Researcher: The target is a glutaredoxin family protein from Mycobacteriales: MPEITVYGRPGCGQCLATTQHLTRRGVPHAYVDVSADPAGVEVVTSLGYQALPVVVAGDVHWSGYRHTRLQRLAEIHATCPDLAVLEPAAIDYLAGDPDA

The starting binder is an antibody Fv: VH: DVQLQESGPSLVKPSQTLSLTCSVTGDSILFQAWSWIRKFPGNRLEYMGYVYFEDRTYYNPSLKSRISITRDTSKNQYYLDLNSVTTEDTATYYCANDDREYWGQGTLVTVSA VL: DIVLTQSPATLSVTPGNSVSLSCRASQSIYHSLHWYQQKSHESPRLLIKFATVLHSGIPSRFSGSGSGTDFTLSINSVETEDFGMYFCQQSYSKSRTFGGGTKLEIK

A model of the two together, with the target as the first chain:
């Protein structure tokens, strides 16, 4: 699994829901508080986002609490634990939007 | 240690609304997703839907116009309302977390005149 | 709408023998297939998640295999407590449909 990073801020309900989802499912991740880290703000804005949380998992990223994407990320973690880079099938699955 | 328990009527008349409560202990419902699932006579299971963070929901399209799943985080409970029931809605109703790791014991609801 | 077809509908086995239960999906569902056991008058019990991952507390005689459209639950050396219904369920789509079940019974 590539490193998973959650960019958030204090008082952000969706940020907490995102990190608790990952923690409950045993998915390792880093948390960056953008209110305390200017480099974190630069990452979020360079990806084109204006709202938090922002999740980055290798080449895939999104903003907001995305229940289905977090479930899919946990599935990939459970089934493909040794990969340093997401395989194309995993990227397609993770980036998919079954809610559309 | 998470526990779920269904409660509500065991008998409902046709055309009425079936209303069930799931009480959750051992964890807060605030940041998880919570499901309703039913088993018909003849052992067929049907996923009904779920409610999650910020009261967002998913409903099975076969039930979409009749189903409502809601929650009350202050009571740590979530609810099923199924409108306009018929005898075909007779089933055992289960609450479960969205990963289906924890299930309630199930409650049989009979729809009969 | 994703349809899961389980076969056989009923499987008779003598304790100590091994069995395999089939679940086939109407479209590719990646690894998003889960297996449950349900005994009479009990709630379903999660056995295998994501096709191959043994759930915590489940005996190692249970195993899952497959991906895409064809999935198998295997029980090595069936024990008397293993008799009951077995269901597969997909989580690839939000509909989370279940298969029709396989009854495992004593021969």
């Amino acid at each position: 699994m590539p490193e998973i990073t959650v960019y958030g801020r204090p008082g952000c309900g969706q940020c907490l829901a995102t990190t608790q989802h990952l923690t409950r499912r045993g998915v390792p991740h880093a948390y960056v508080d953008v209110s305390a880290d200017p480099a974190g703000v630069e990452v979020v804005t360079s990806l084109g986002y204006q709202a938090l949380p922002v999740v980055v998992a290798g080449d895939v990223h999104w903003s907001g609490y995305r229940h289905t994407r977090l479930q899919r990320l946990a599935e990939i973690h459970a089934t493909c634990p040794d990969l340093a880079v997401l395989e194309p099938a995993a990227i397609d699955y993770l980036a998919g939007d079954p809610d559309a | 240690d998470v526990q779920l328990q269904e409660s509500g009527p065991s008998l409902v008349k046709p055309s009425q609304t079936l209303s069930l409560t799931c009480s959750v202990t051992g964890d807060s419902i605030l940041f998880q997703a919570w499901s309703w699932i039913r088993k018909f006579p003849g052992n067929r299971l049907e996923y009904m839907g779920y409610v999650y963070f910020e009261d967002r929901t998913y409903y099975n399209p076969s039930l979409k116009s009749r189903i409502s799943i809601t929650r009350d985080t202050s009571k740590n409970q979530y609810y099923l309302d199924l409108n306009s029931v018929t005898t075909e809605d007779t089933a055992t109703y289960y609450c479960a977390n969205d990963d289906r790791e924890y299930w309630g014991q199930g409650t049989l609801v009979t729809v009969s005149a | 709408d994703i349809v899961l077809t389980q076969s056989p509908a009923t499987l008779s086995v003598t304790p100590g023998n091994s069995v395999s239960l089939s679940c086939r999906a109407s479209q590719s569902i990646y690894h998003s297939l889960h297996w449950y056991q349900q005994k009479s008058h009990e709630s379903p019990r999660l056995l295998i998640k994501f096709a191959t991952v043994l759930h915590s507390g489940i005996p190692s005689r249970f195993s899952g295999s497959g991906s895409g459209t064809d999935f198998t639950l295997s029980i090595n050396s069936v024990e008397t407590e293993d008799f009951g219904m077995y269901f597969c369920q997909q989580s690839y789509s939000k509909s989370r449909t279940f298969g029709g079940g396989t009854k495992l019974e004593i021969k």

Where does it sit?

Modeller: On a mostly helical surface. The heavy chain covers the stretch from Gly13 to Arg25, plus Tyr65 and His67, while the light chain lies against Gln71 to Thr79, Tyr93 and Asp99. Binder residues carry H: or L:, target residues have no prefix, and numbering is sequential along each chain. All structures and binding effects here are model predictions, so experiments could show something different.

Researcher: The first round pairs H:Y52F with H:R56T. H:Tyr52 rests against Tyr65 and His67, and H:Arg56 hydrogen-bonds to the Tyr65 backbone. Tell me whether they affect binding.

Modeller: They seem to: predicted binding weakens sharply. H:Phe52 keeps both neighbours, but H:Thr56 loses contact, and H:Tyr50 leaves His67. Threonine is probably too short to reach that backbone, though the edits can't be separated.

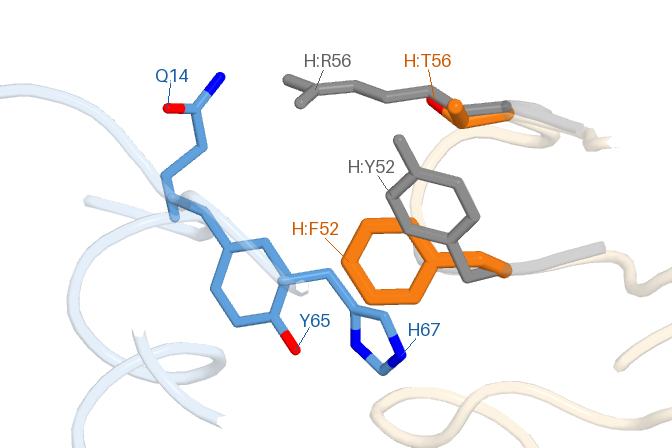
H:Y52F and H:R56T near Gln14, Tyr65 and His67, with old side chains gray, new ones orange and target residues blue. The close-ups each come from a single predicted structure, whose polar contacts are dashed; some don't hold up in repeat predictions, and the text doesn't count them.

Researcher: H:Ala33 and H:Tyr50 touch His67, while L:Tyr92 meets Tyr93 and bonds to Arg72 through its backbone. Would ordering H:A33N, H:Y50D and L:Y92I together give me a better binder?

Modeller: No, a much worse one is predicted. H:Asn33 adds a hydrogen bond to His67 and L:Ile92 keeps the old contacts, but H:Asp50 reaches nothing. Trading a ring for a charge near His67 may be the cost.

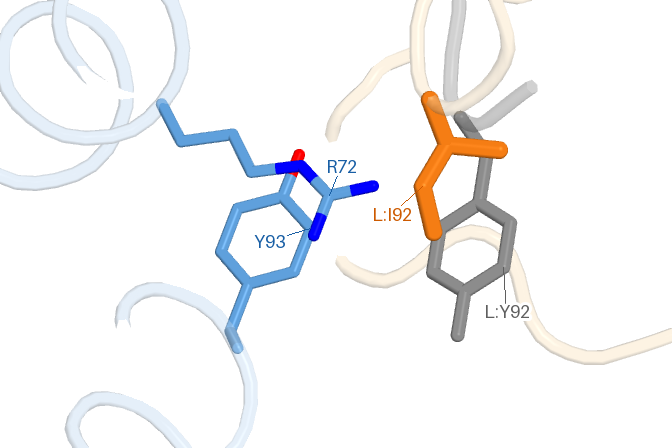
L:Y92I beside Arg72 and Tyr93.

Researcher: H:Asp98 hydrogen-bonds to His67 and Gln71, L:His31 touches Thr79, and L:Ser32 bonds to Glu75 and Tyr93. Characterise the outcome of H:D98E, L:H31Y and L:S32R.

Modeller: Severely impaired binding in the model, with no reliable placement on the target. There are no new contacts to read, but arginine may be too bulky for the serine's close hydrogen bonds.

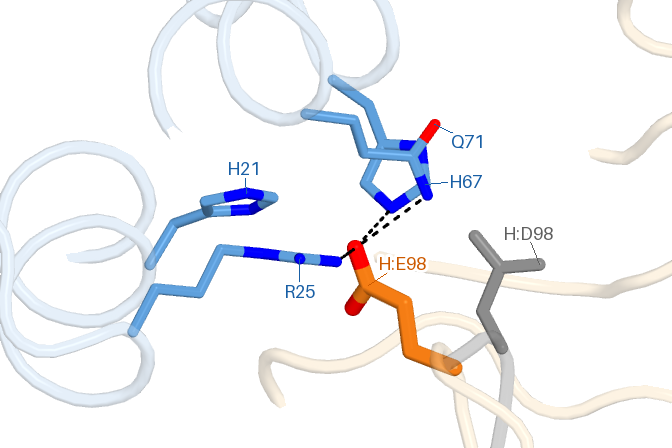
H:D98E with His21, Arg25, His67 and Gln71.

Researcher: H:Phe31 lies against Leu16, Ala17 and Gln20. Does H:F31W affect binding?

Modeller: It doesn't appear to, going by the prediction. The larger ring keeps those partners and reaches Arg24, which H:Gln32 stops touching, so the changes may cancel. The starting design remains the current lead.

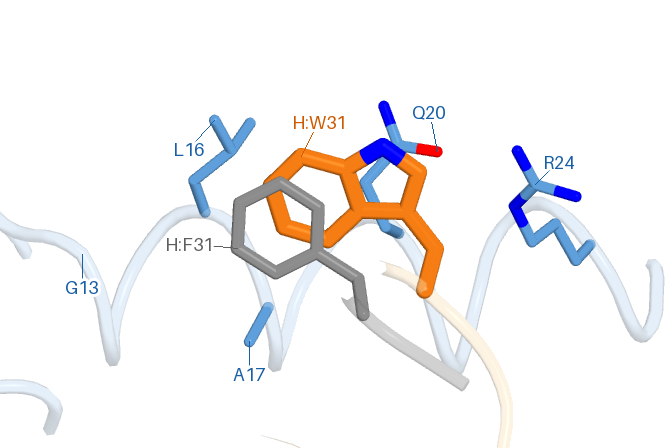
H:F31W with Gly13, Leu16, Ala17, Gln20 and Arg24.

Researcher: Take H:D98E, again replacing the partner of His67 and Gln71, with L:T52K and L:S95I, where neither old residue has a lasting contact. Would that be a better binder?

Modeller: Yes, a better one is predicted, and it becomes the current lead. H:Glu98 keeps a bond to His67 and forms salt bridges with Arg24 and Arg25. L:Lys52 reaches Thr79, while L:Ile95 stays off the target. Glutamate's extra carbon plausibly brings its charge within range of the arginines, though no edit is isolated.

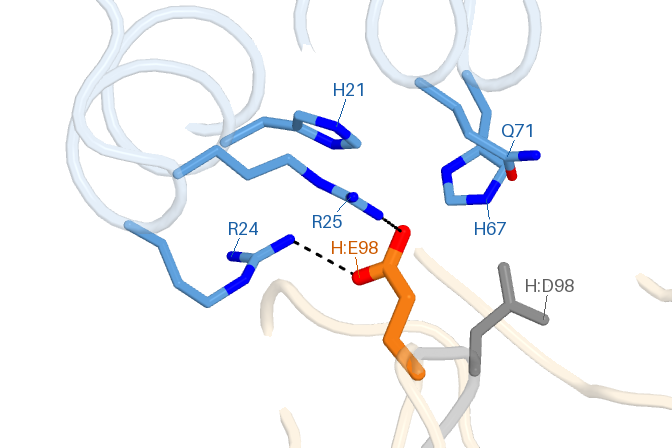
H:D98E with His21, Arg24, Arg25, His67 and Gln71.

Researcher: L:Tyr30 sits against Glu75 and Tyr93. How would you characterise L:Y30H?

Modeller: Impaired binding is predicted. Histidine keeps Tyr93 but leaves Glu75, and L:Lys52 gains a bond to the Thr79 backbone. Those small shifts don't clearly account for the decline.

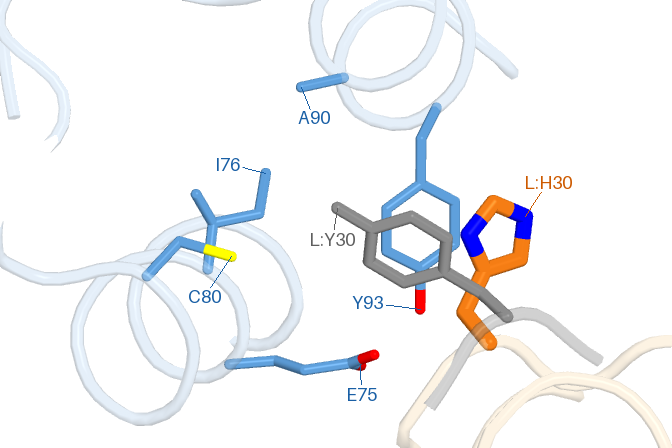
L:Y30H with Glu75, Ile76, Ala90 and Tyr93.

Researcher: H:Gln32 touches Arg24. Tell me whether H:Q32E affects binding.

Modeller: It seems to: predicted binding improves, making this the current lead. H:Glu32 still lies against Arg24 and now forms salt bridges with it and Arg25. H:Asp27 also pairs with Arg24, while H:Glu98 releases it and bonds to Gln71. Glutamate has nearly the shape of glutamine, so the gain probably comes from putting negative charge beside this positive patch.

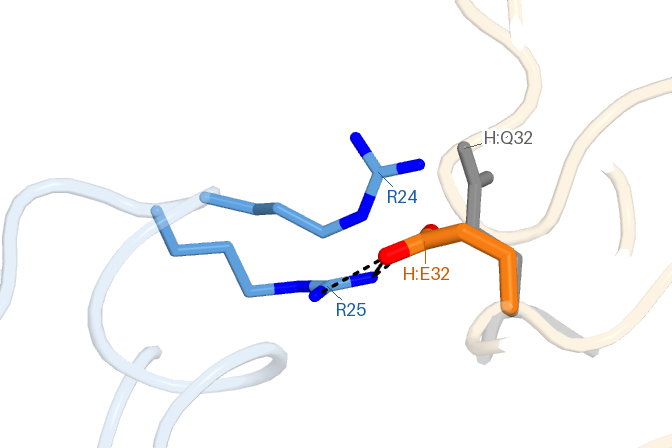
H:Q32E beside Arg24 and Arg25.

Researcher: In the current lead, H:Arg56 only grazes Gln14 and Tyr65. Would ordering H:R56Y get me something better?

Modeller: No, a worse binder is expected. Tyrosine finds no stable partner. As with threonine earlier, I infer that it can't replace arginine's long, flexible reach toward Tyr65.

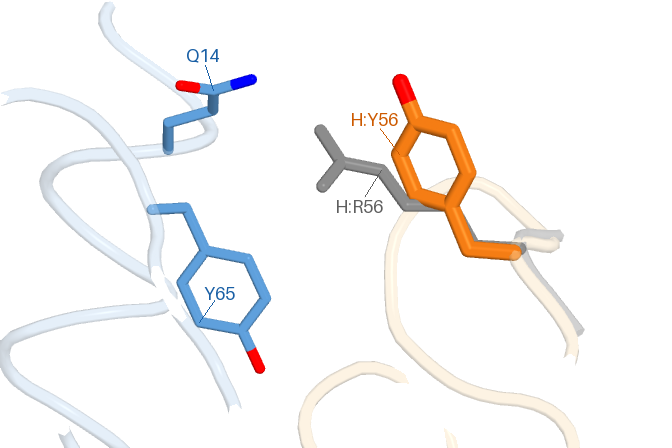
H:R56Y near Gln14 and Tyr65.

Researcher: H:Phe53 covers Gly13, Gln14, Ala17 and Tyr65, and L:Lys52 touches Thr79. Characterise H:F53W with L:K52Y.

Modeller: Heavily impaired binding, as modelled. L:Tyr52 stays on Thr79 and bonds to its backbone, but H:Trp53 loses Gln14, and H:Phe31 comes off Ala17. Tryptophan may be too large to share this helix face with H:Phe31, although the light-chain edit could contribute.

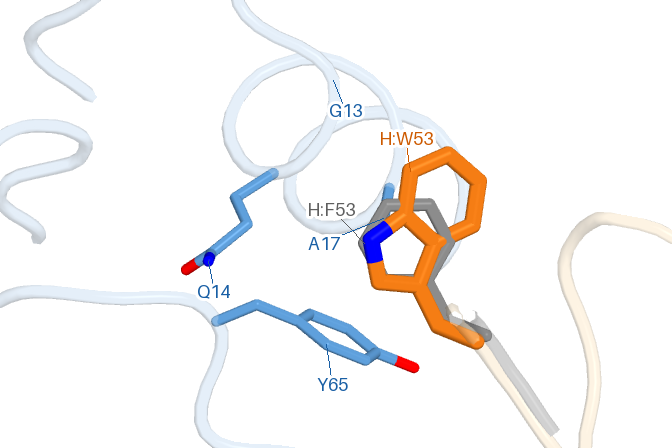
H:F53W with Gly13, Gln14, Ala17 and Tyr65.

Researcher: H:Phe31 lies on Leu16, Ala17 and Gln20; H:Glu98 engages Arg25, His67 and Gln71; L:Ser32 bonds to Glu75 and Tyr93. Do H:F31D, H:E98T and L:S32R together affect binding?

Modeller: They seem to: predicted binding weakens drastically, and the model can't settle on a complex. Hydrophobic packing, a salt bridge and the serine's bonds are all disturbed at once. L:S32R was also in the earlier unplaced design, which is suggestive without proving it responsible.

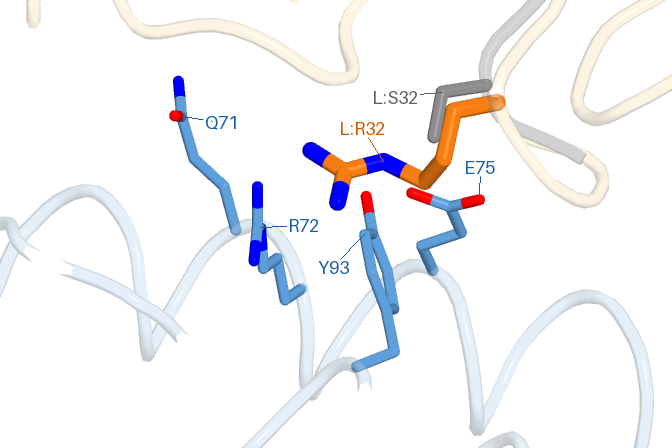
L:S32R laid onto the earlier design's pose, with Gln71, Arg72, Glu75 and Tyr93.

Researcher: H:Tyr52 touches Tyr65 and His67, and both H:Glu98 and H:Asp99 pair with Arg25. Would H:Y52I, H:E98R and H:D99N make a better binder than I have now?

Modeller: No, a far worse one is predicted. H:Ile52 keeps only His67, H:Asn99 hardly reaches Arg25, and H:Arg98 puts a positive charge close to that arginine. Turning attraction into repulsion is the likeliest cause.

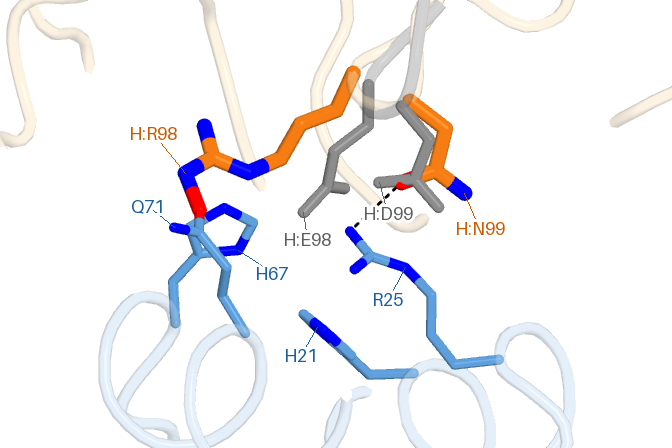
H:E98R and H:D99N with His21, Arg25, His67 and Gln71.

Researcher: H:E32Q, H:E98D and L:K52T restore starting residues. At present the glutamates engage the arginine patch, H:Glu98 also bonds to His67 and Gln71, and the lysine touches Thr79. Characterise the outcome.

Modeller: Greatly impaired binding is predicted. H:Gln32 merely touches Arg24, H:Asp98 bonds only to Gln71, and L:Thr52 loses Thr79. The missing salt bridges probably matter, and the retained L:Ile95 doesn't appear to sustain the gains alone.

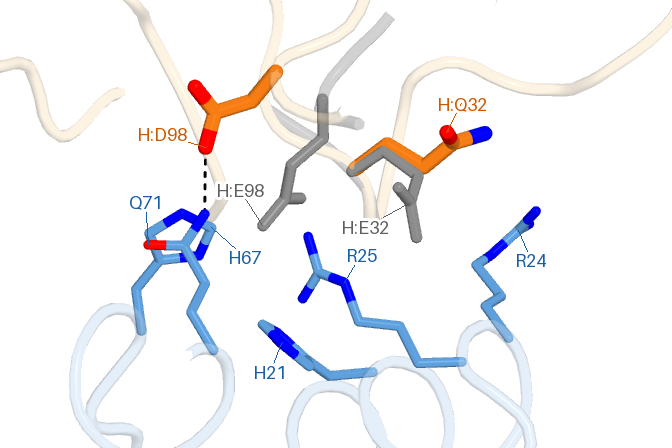
H:E98D and H:E32Q with His21, Arg24, Arg25, His67 and Gln71.

Researcher: H:Glu32 pairs with Arg24 and Arg25. Tell me whether H:E32Y affects binding.

Modeller: It seems to: computed binding weakens greatly. Tyrosine lies against His21 and Arg24 and bonds to the Gln20 backbone, but the salt bridges are gone. Since neutral glutamine also does worse than glutamate, this position appears to need charge more than added surface.

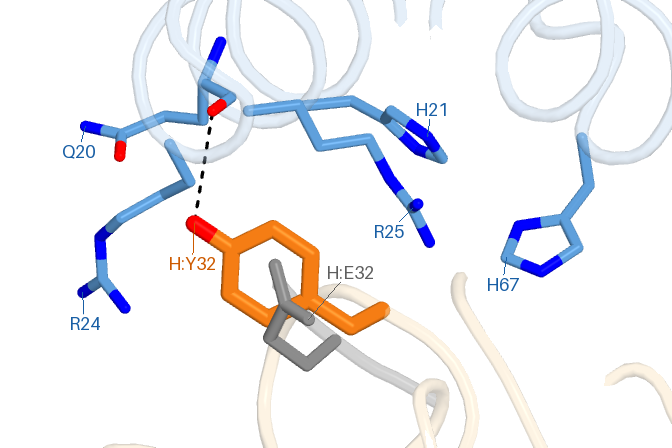
H:E32Y with Gln20, His21, Arg24, Arg25 and His67.

Researcher: L:Tyr30 and L:Ser32 both contact Glu75 and Tyr93, and L:Lys94 forms a salt bridge with Asp99. Would ordering L:Y30K, L:S32E and L:K94Y give me a better binder?

Modeller: No, the prediction is much worse, with no dependable binding position. A glutamate replacing L:Ser32 might repel Glu75, and tyrosine can't keep the salt bridge. Every design that replaces this serine is left unplaced, though each carries other edits too.

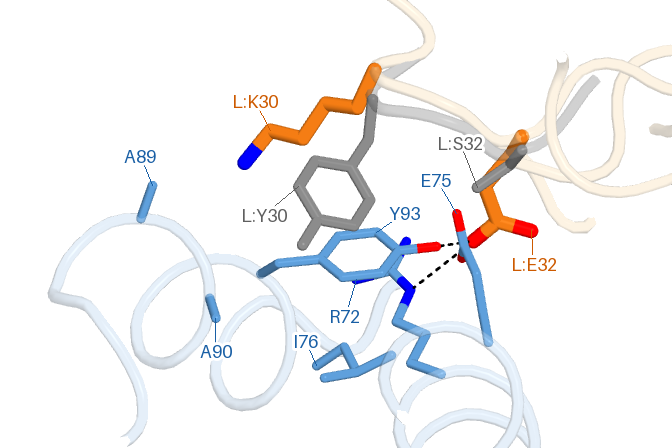
L:S32E and L:Y30K with Arg72, Glu75, Ile76 and Tyr93.

Researcher: H:Tyr50 brushes His67, H:Phe53 spans Gly13, Gln14, Ala17 and Tyr65, and L:Val53 touches Ala78. Characterise H:Y50L, H:F53A and L:V53T.

Modeller: Strongly impaired binding in the model. H:Leu50 and L:Thr53 make no lasting contact, and H:Ala53 keeps only Tyr65. Further away, H:Glu98 loses its salt bridge to Arg25 and its bond to His67. Removing the phenylalanine ring may let the heavy chain shift, though the other edits could share the blame.

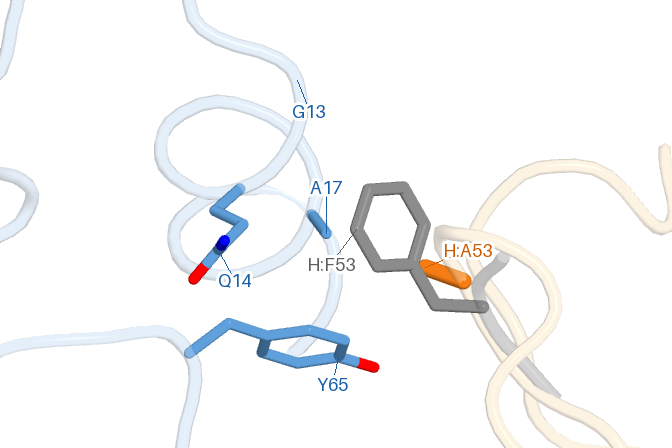
H:F53A with Gly13, Gln14, Ala17 and Tyr65.

Researcher: H:Tyr52 rests on Tyr65 and His67, while H:Tyr58 has no regular partner. Do H:Y52L and H:Y58H affect binding?

Modeller: They seem to: predicted binding improves, and the current lead takes both. H:Leu52 keeps Tyr65 and His67, and H:His58 stays clear of the target. H:Glu54 gains packing against Gln14, while H:Glu98 loses its bond to Gln71. Position 52 apparently needs neither ring nor hydroxyl, but the contacts don't explain the gain or show which edit supplies it.

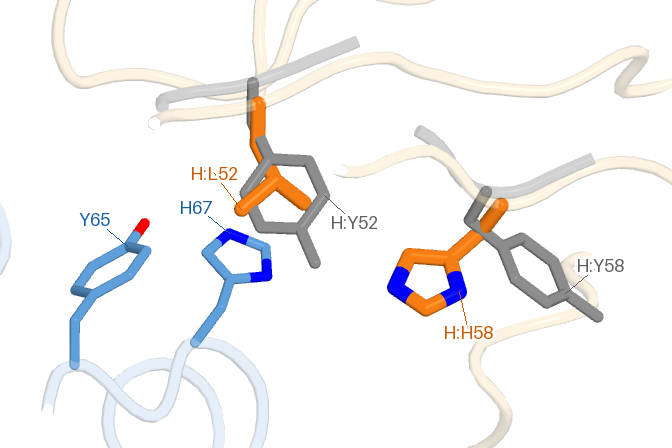
H:Y52L and H:Y58H near Tyr65 and His67.

Researcher: L:Tyr30 still lies against Glu75 and Tyr93. Would L:Y30Q be a better binder to order?

Modeller: No, an equivalent one is predicted, so the current lead stays. Glutamine keeps only Tyr93, L:Phe50 trades Thr79 for Ala74, and L:Tyr92 loses its backbone bond to Arg72. The contact between position 30 and Glu75 therefore looks dispensable.

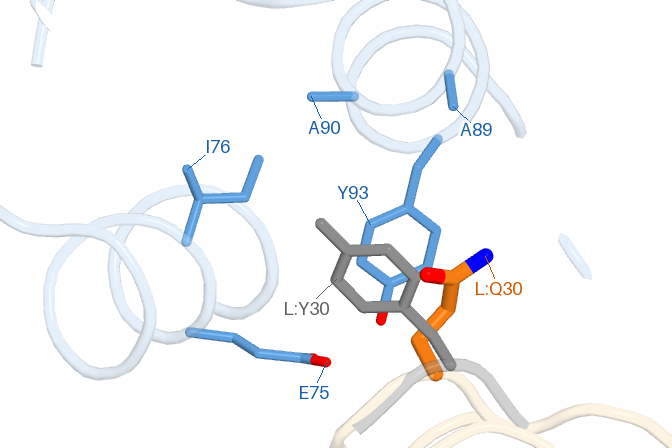
L:Y30Q with Glu75, Ile76, Ala89, Ala90 and Tyr93.

Researcher: Characterise L:Y30L, which replaces that same tyrosine beside Glu75 and Tyr93.

Modeller: Impaired binding is predicted. Leucine keeps only Tyr93, just as histidine and glutamine do, so the contacts don't reveal why glutamine alone matches tyrosine.

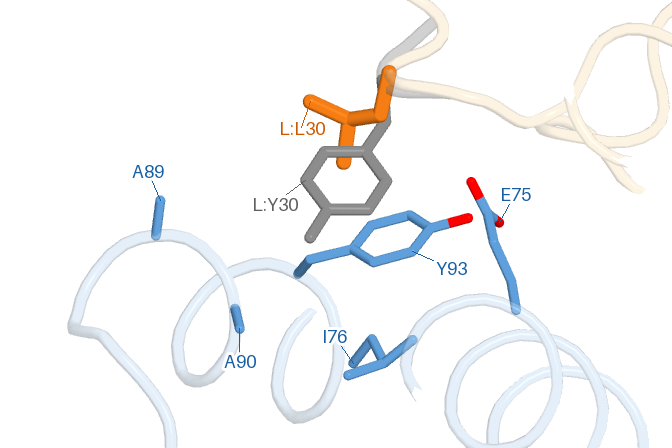
L:Y30L with Glu75, Ile76, Ala89, Ala90 and Tyr93.

Researcher: Which design is best overall?

Modeller: The one carrying H:Q32E, H:Y52L, H:Y58H, H:D98E, L:T52K and L:S95I. It has a confidently modelled interface and is predicted to bind far better than the start: VH: DVQLQESGPSLVKPSQTLSLTCSVTGDSILFEAWSWIRKFPGNRLEYMGYVLFEDRTHYNPSLKSRISITRDTSKNQYYLDLNSVTTEDTATYYCANEDREYWGQGTLVTVSA VL: DIVLTQSPATLSVTPGNSVSLSCRASQSIYHSLHWYQQKSHESPRLLIKFAKVLHSGIPSRFSGSGSGTDFTLSINSVETEDFGMYFCQQSYSKIRTFGGGTKLEIK

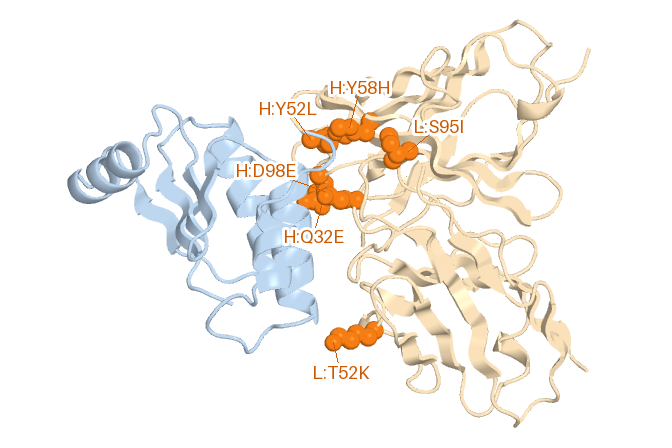
The whole final complex, with the target pale blue, the binder pale orange and side chains that differ from the start as orange spheres.

Researcher: What does this target want from a binder?

Modeller: Most clearly, the predictions favor negative charge facing Arg24 and Arg25: glutamates at H:32 and H:98, supported by H:Asp27 and H:Asp99. They also favor hydrophobic cover from Gly13 to Gln20, with an aromatic ring at H:31 and phenylalanine at H:53. Leucine suits H:52, against Tyr65 and His67, and H:Arg56 is worth keeping for its reach to the Tyr65 backbone.

On the light chain, they favor the small, hydrogen-bonding L:Ser32 at Glu75 and Tyr93, and tyrosine or glutamine at L:30. L:Phe50, L:Lys52 and L:Val53 cover Ala78 and Thr79, though their separate contributions are untested.

Avoid neutralising or reversing the charge opposite the arginines, or putting histidine or leucine at L:30. On the weaker evidence of combined edits, also avoid large charged residues at L:32, resizing H:Phe53 and replacing H:Tyr50.